The target, a DUF4143 domain-containing protein from Sandaracinus amylolyticus: MRLWRGRVAVTAERVTTALRSRAFLAANEHELHEGIESALRYDGVEFEREVRLDARSRVDFLTDDGVAIEVKVDGAVGEVARQLERYARSPRVTSVVLVTTRARHLTLRSFATMADKPLAVVWLGGVA

The starting design, an 82-residue minibinder: NKKPFQFSPKAQKVIVSVLKIKIEFERILSDLYDLADELKSKKALKKVEAIDKEVSKPFKKFDKFFDEVEKIEKKLQEAAKQ

The predicted pose of the binder on its target:
């Protein structure tokens, strides 16, 4: 009788914790995506890559519990914000994690949500 | 010790205000795309796409301005690290 223990849902907090335990000094976006994939697999997080949410939206990672993870190595913060808002509107998305190497994107930490779903911002720049 | 660049409080406030506008516009734009799809009207869809394109122009001007603010403030902060 082991039916009382269910799988612990993967949340944005668990994703951010998994990613913050690793320093990604990636030379390019491909290496960063591979590092993120490794971190998620190590923590037992199940996900799909390059997921089309609708005609206008394709997210880098989507976990089985609906955490959308978008990776940015460049881009204007306003365009990133609009993109994350679009992703969050999908019924497949329960929360959004932005993973960025650009400090300018940290201004998005002023927003607790996108489309009323939790937003977390992980900065992977500069670990001493 | 190394810290990530952060915009000054005044710059941060203005940037966040602009981001709020862009996010709200994206909500409206998404609703317009949904409406055009519900109406099954290619003409309506083209009009929504035109709105999206035209609003992107002033949004890009904001982006360029904040790129310049970032450059200036990085130099000021680096100079202060003597």
């Amino acid at each position: 009788m082991r039916l009382w223990r269910g799988r612990v849902a993967v949340t944005a907090e668990r994703v951010t914790t998994a990613l913050r335990s690793r320093a990604f000094l990636a030379a390019n976006e491909h290496e960063l995506h591979e590092g993120i994939e490794s971190a998620l697999r190590y923590d037992g997080v199940e996900f799909e890559r390059e997921v089309r949410l609708d005609a206008r939206s394709r997210v880098d990672f989507l976990t089985d519990d609906g955490v959308a993870i978008e990776v940015k190595v460049d881009g204007a913060v306003g365009e990133v914000a609009r993109q994350l808002e679009r992703y969050a509107r999908s019924p497949r998305v329960t929360s959004v994690v932005l993973v960025t190497t650009r400090a300018r994107h940290l201004t998005l930490r002023s927003f607790a949500t996108m489309a009323d779903k939790p937003l977390a911002v992980v900065w992977l720049g500069g670990v001493a | 010790n190394k810290k990530p660049f952060q915009f000054s409080p005044k710059a941060q406030k203005v940037i966040v205000s602009v981001l709020k506008i862009k996010i709200e516009f994206e909500r409206i734009l998404s609703d317009l795309y949904d409406l055009a799809d519900e109406l099954k009207s290619k003409k309506a869809l083209k009009k929504v796409e035109a709105i999206d394109k035209e609003v992107s122009k002033p949004f890009k001007k904001f982006d360029k301005f904040f790129d310049e603010v970032e450059k200036i403030e990085k130099k000021l902060q680096e100079a202060a690290k003597q």

The site combined an arginine-rich area (target R56, R82, R86 and R89) with a nonpolar patch around target V77, A81, F111 and M114. The binder laid helix 1 across both, while helix 2 reached target A76, R82 and R104. All structures here were computed, so every effect on binding is a prediction rather than a measurement.

The first variant, D31E/D67H, changed two binder aspartates that formed salt bridges with target R89 and R104, respectively. Predicted binding was about the same as for the start. E31 only grazed its arginine and H67 had no stable partner, suggesting that neither bridge was essential.

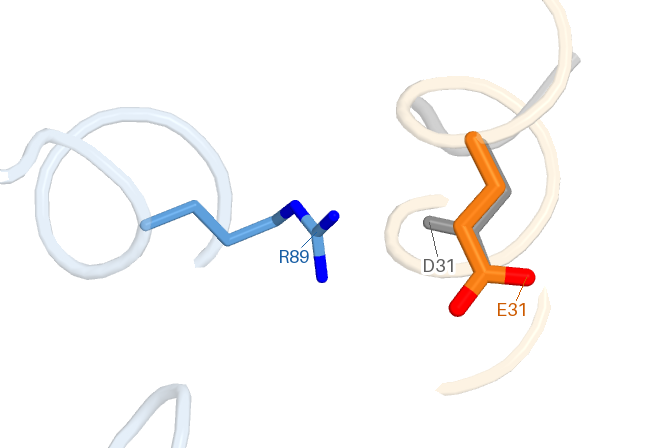
D31E beside target R89, with the old side chain gray, the new one orange and the target blue. Only one of the repeated predictions is pictured each time, with dashes for its possible hydrogen bonds; only those that persist from model to model count as bonds in the text.

E26R/E70R reversed two charges. Binder E26, in helix 1, had bridged to target R56, R82 and R86, and E70, in helix 2, to target R104. The variant was far less likely to bind, by the model. It adopted a different pose, with R26 against target W123 and L124 and R70 paired with target E31. Repulsion from the site's arginines was the likely cause.

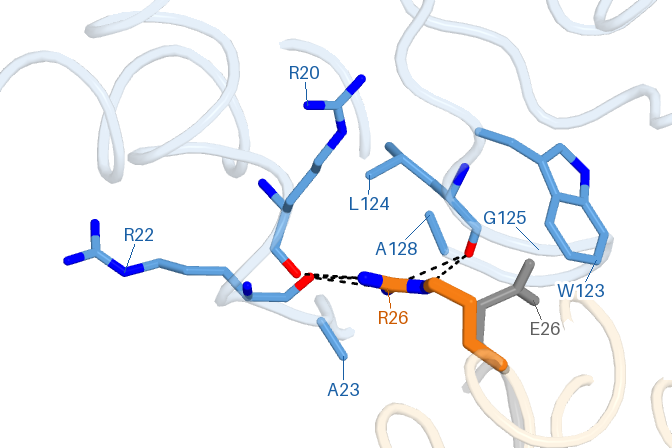
E26R near target R20, R22, W123 and L124, with the old binder laid onto the new pose.

In R27S/D63E, binder R27 had paired with target E85, while D63 had rested on target A76, close to the like-charged E79. Predicted affinity was much lower. S27 hydrogen-bonded to target R89 and E63 to the backbone of target G78. Elsewhere, binder K22 gained a bridge to target E79, and binder F59 left target R82. Losing the E85 pairing may have hurt, but either replacement could have been responsible.

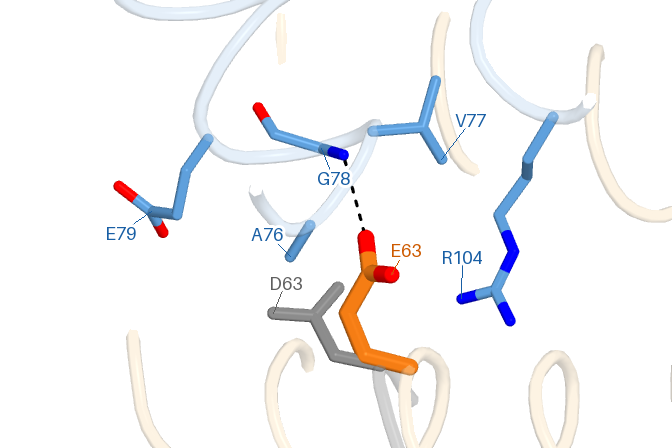
D63E with target A76, G78 and E79.

Q12D/D34K altered both ends of helix 1, where Q12 had touched target T107 and S110, and D34 had bridged to target R89. By the score, it was level with the start. D12 hydrogen-bonded to target T107, and K34 put a positive charge beside R89, which suggested a forgiving edge of the interface.

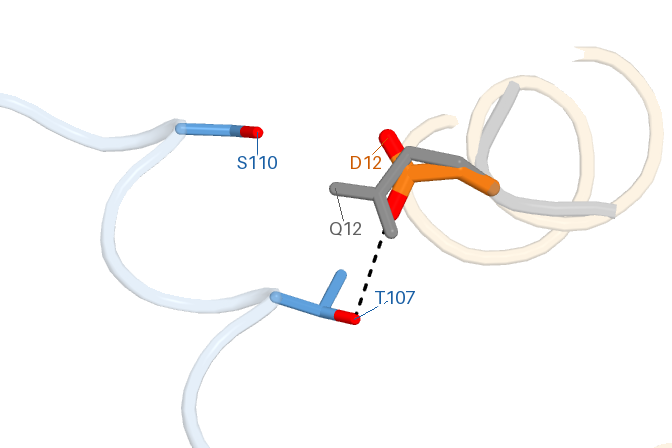
Q12D with target T107 and S110.

P4M/D31K replaced a loop proline lying on target L106 and W123, along with an aspartate paired with target R89. Predicted binding was weaker. M4 kept the proline's partners, whereas K31 made no lasting contact. A looser loop or the charge reversal could have explained the drop.

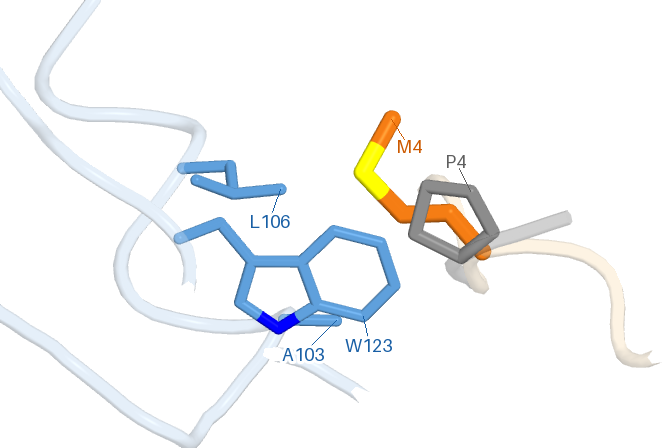
P4M with target A103, L106 and W123.

S30N enlarged a helix 1 serine that sat against target R89. This variant was far inferior by the score. N30 added a hydrogen bond to target R56, but binder E26 lost its packing on target R86. Again binder K22 bridged to target E79 and F59 came off target R82, so the cost may have come from rearranged neighbors.

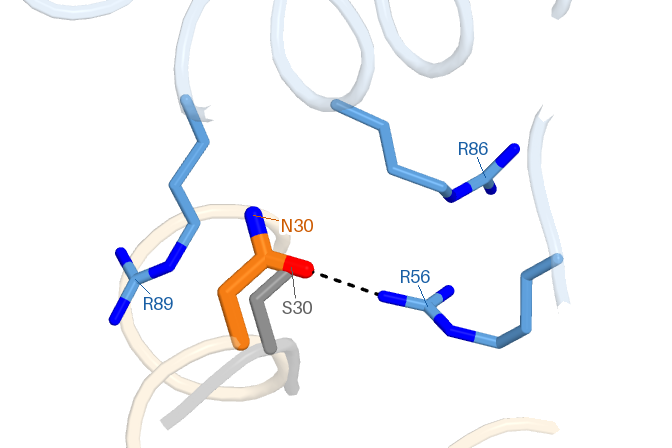
S30N with target R56, R86 and R89.

R27Y put an aromatic ring in place of the binder arginine paired with target E85. The model rated it far less likely to bind. No reliable pose emerged, so any explanation was tentative, although tyrosine could not have supplied that salt bridge.

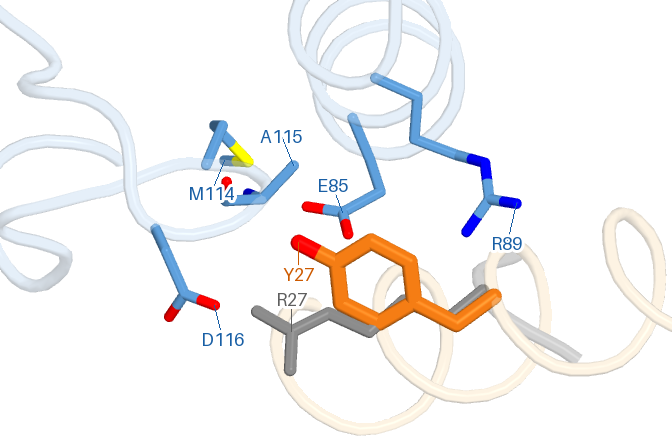
R27Y laid onto the earlier design's pose, near target E85, R89 and M114.

E26Y removed the binder carboxylate held among target R56, R82 and R86. Predicted affinity fell sharply. Y26 merely leaned on target R82, and binder K22 and F59 switched contacts as before. A bulky neutral ring was presumably a poor substitute for a charge shared among arginines.

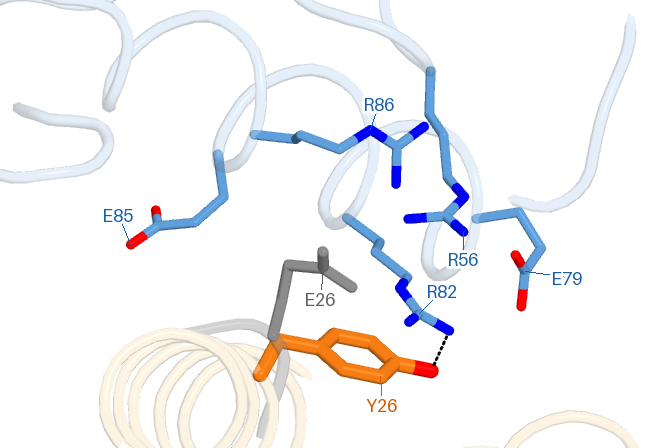
E26Y with target R56, R82 and R86.

V18Q changed a helix 1 valine that had no consistent contact with the target. Predicted binding was stronger, and this variant became the running best. Q18 had no steady partner either, so contacts did not explain the gain. Glutamine's greater helix propensity was one possibility.

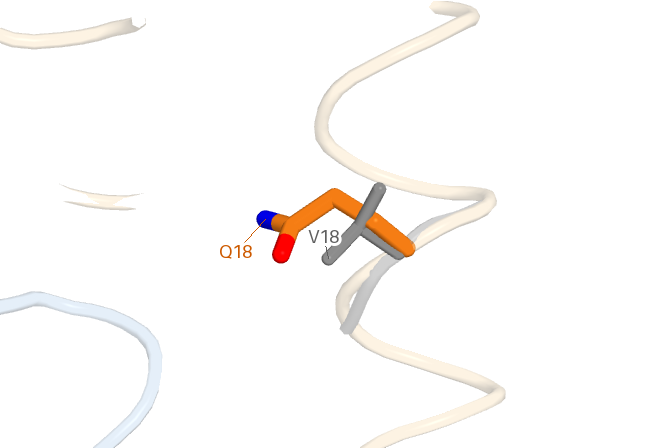
V18Q, with no target residue near enough to draw.

On the V18Q background, L19F enlarged a binder leucine nestled against target V77 and F111. Predicted affinity hardly moved. F19 reached target V80, A81, R104, L108 and F111, while binder Q12 lost its hydrogen bond to target S110. The patch seemed to accept a ring without rewarding it.

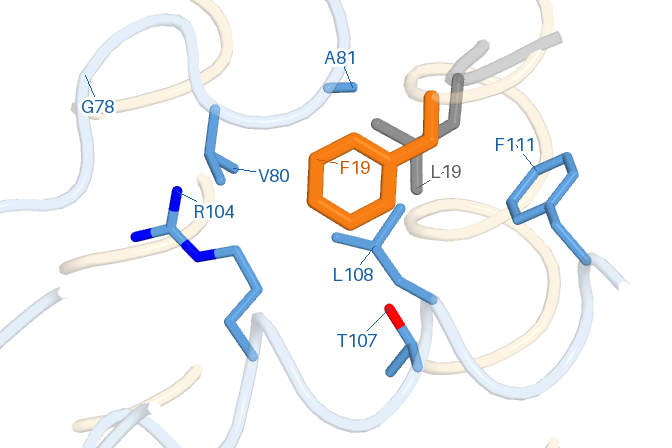
L19F with target V80, A81, L108 and F111.

D34E lengthened a binder acid paired with target R89. It was about as likely to bind as the running best, by the model. E34 kept the salt bridge, probably because both side chains could flex.

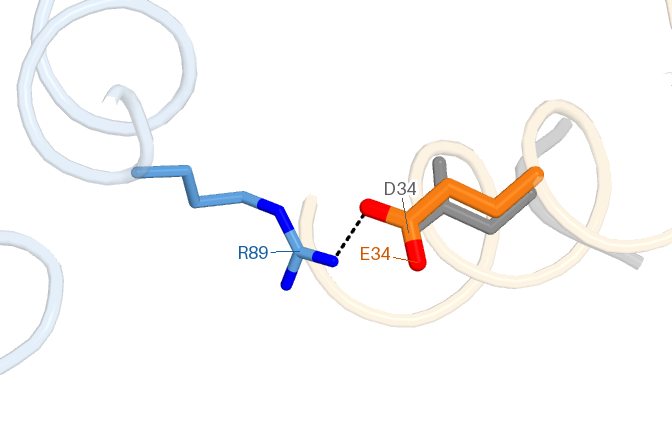
D34E with target R89.

D63Q neutralized the helix 2 aspartate lying on target A76 near E79. Predicted binding was much weaker. Q63 stayed on A76 and hydrogen-bonded to the backbone of target V77, but the binder's K22 and F59 switch recurred. D63E had also been part of a large loss, so extra length may have mattered more than charge.

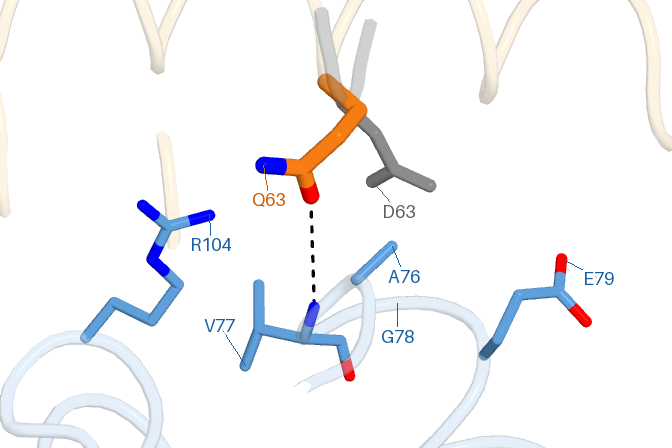
D63Q with target A76, V77 and E79.

N1Q changed the binder's first residue, which only brushed target G126. The score was essentially unchanged. Q1 found no regular partner, as might be expected of a loose terminus.

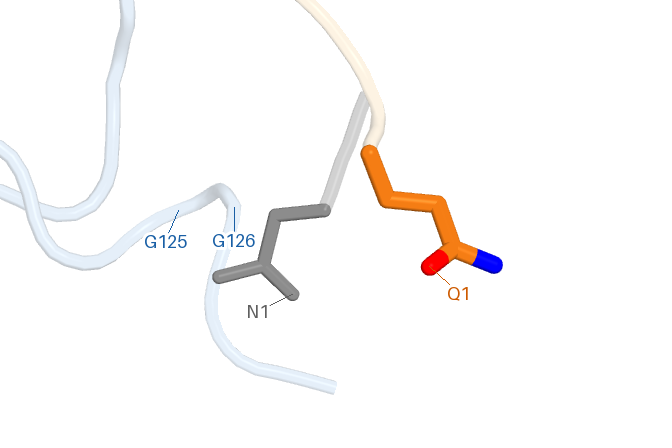
N1Q with target G125 and G126.

In D31N/Y33W, binder D31 had bridged to target R89 and Y33 had lain against target R56. Predicted affinity stayed about the same. N31 hydrogen-bonded to R89 and W33 still covered R56, though binder E26 lost its bridge to that arginine. Both replacements appeared to be adequate stand-ins.

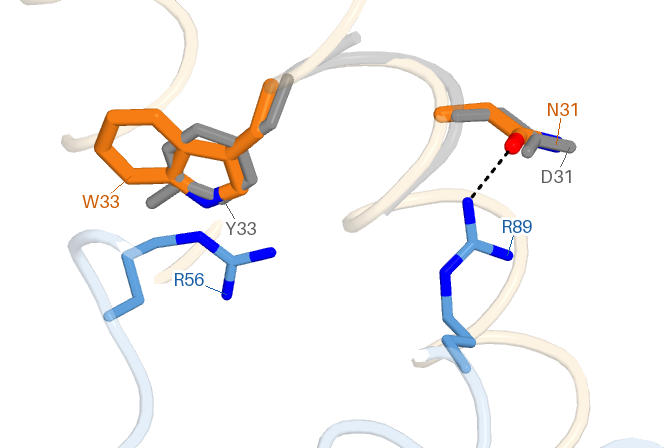
D31N/Y33W with target R56 and R89.

K22A/S30N changed the helix 1 lysine lying on target R82 and the serine against target R89. The pair was superior by the score and joined V18Q in the running best. A22 fitted against target G78 and R82, N30 hydrogen-bonded to target R56, and binder L19 gained target T107 and L108.

S30N alone had fared badly on the starting design. Removing the lysine ruled out its bridge to target E79 and may have let the helix settle so that N30 became useful. K22A was never tested alone, however, and Q18 was now present too.

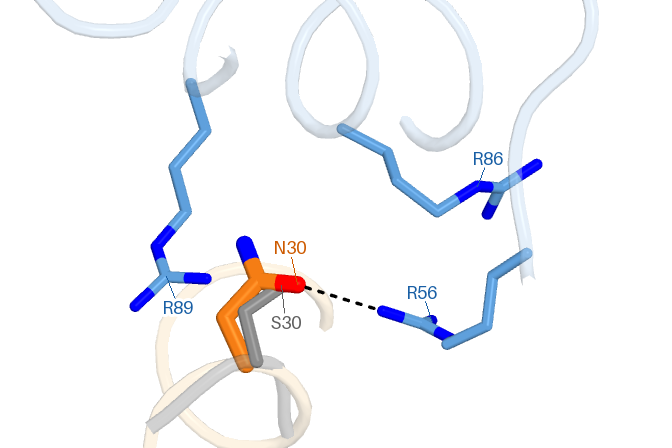
S30N with target R56, R86 and R89.

F7H replaced a binder loop phenylalanine that now rested on target R104. Predicted binding was similar to that of the running best. H7 hydrogen-bonded to the same arginine, apparently an even trade for the packing.

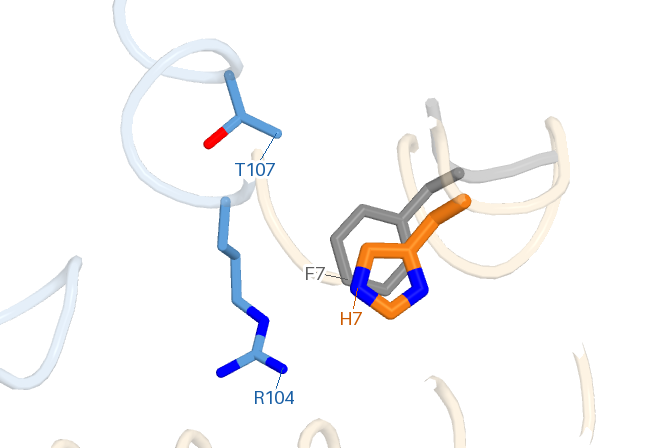
F7H with target R104 and T107.

E26D/D67G shortened the binder glutamate among target R56, R82 and R86, and removed an aspartate that now bridged to target R102 and R104. Predicted affinity was far lower. D26 kept R82 and R86 but missed R56, G67 scarcely reached R104, and binder D63 and F66 also lost interactions with R104. Shorter reach, lost charge or a helix weakened by glycine could each have contributed.

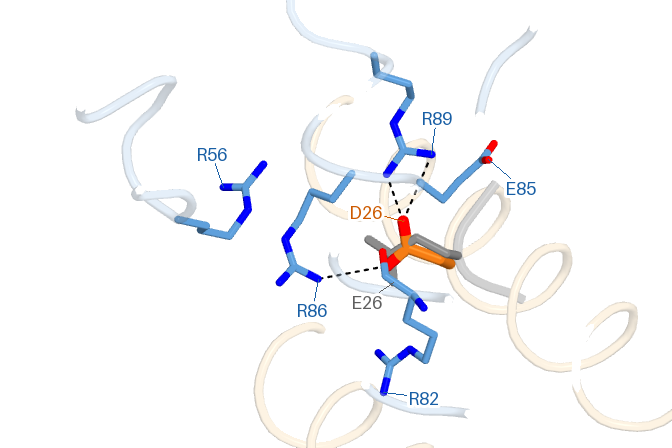
E26D with target R56, R82 and R86.

The best design overall was V18Q/K22A/S30N, with a confidently modeled interface and far stronger predicted binding than the start: NKKPFQFSPKAQKVIVSQLKIAIEFERILNDLYDLADELKSKKALKKVEAIDKEVSKPFKKFDKFFDEVEKIEKKLQEAAKQ

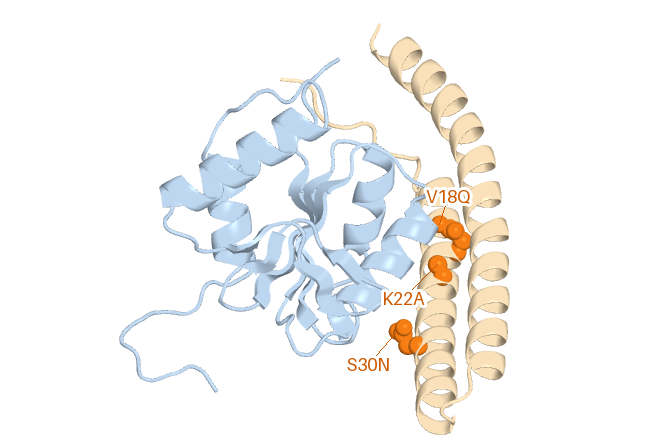
The final complex, with the target pale blue, the binder pale orange and the side chains that differ from the start as orange spheres.

For this target, the predictions favored a glutamate at binder position 26 facing target R56, R82 and R86, an arginine at 27 for target E85, and a short aspartate at 63 near target A76 and R104. Nonpolar binder residues at 16, 19 and 23 covered the patch around target F111, with leucine or phenylalanine serving at 19. They also favored glutamine at 18, and alanine at 22 together with asparagine at 30. Binder positions 1, 7, 12, 33 and 34 tolerated the replacements tried.

The changes to avoid, by the model, were replacing binder E26 or R27, lengthening D63, and introducing N30 while K22 remained. P4M, D31K, D67G and E70R also deserved caution, although each appeared only within a losing pair.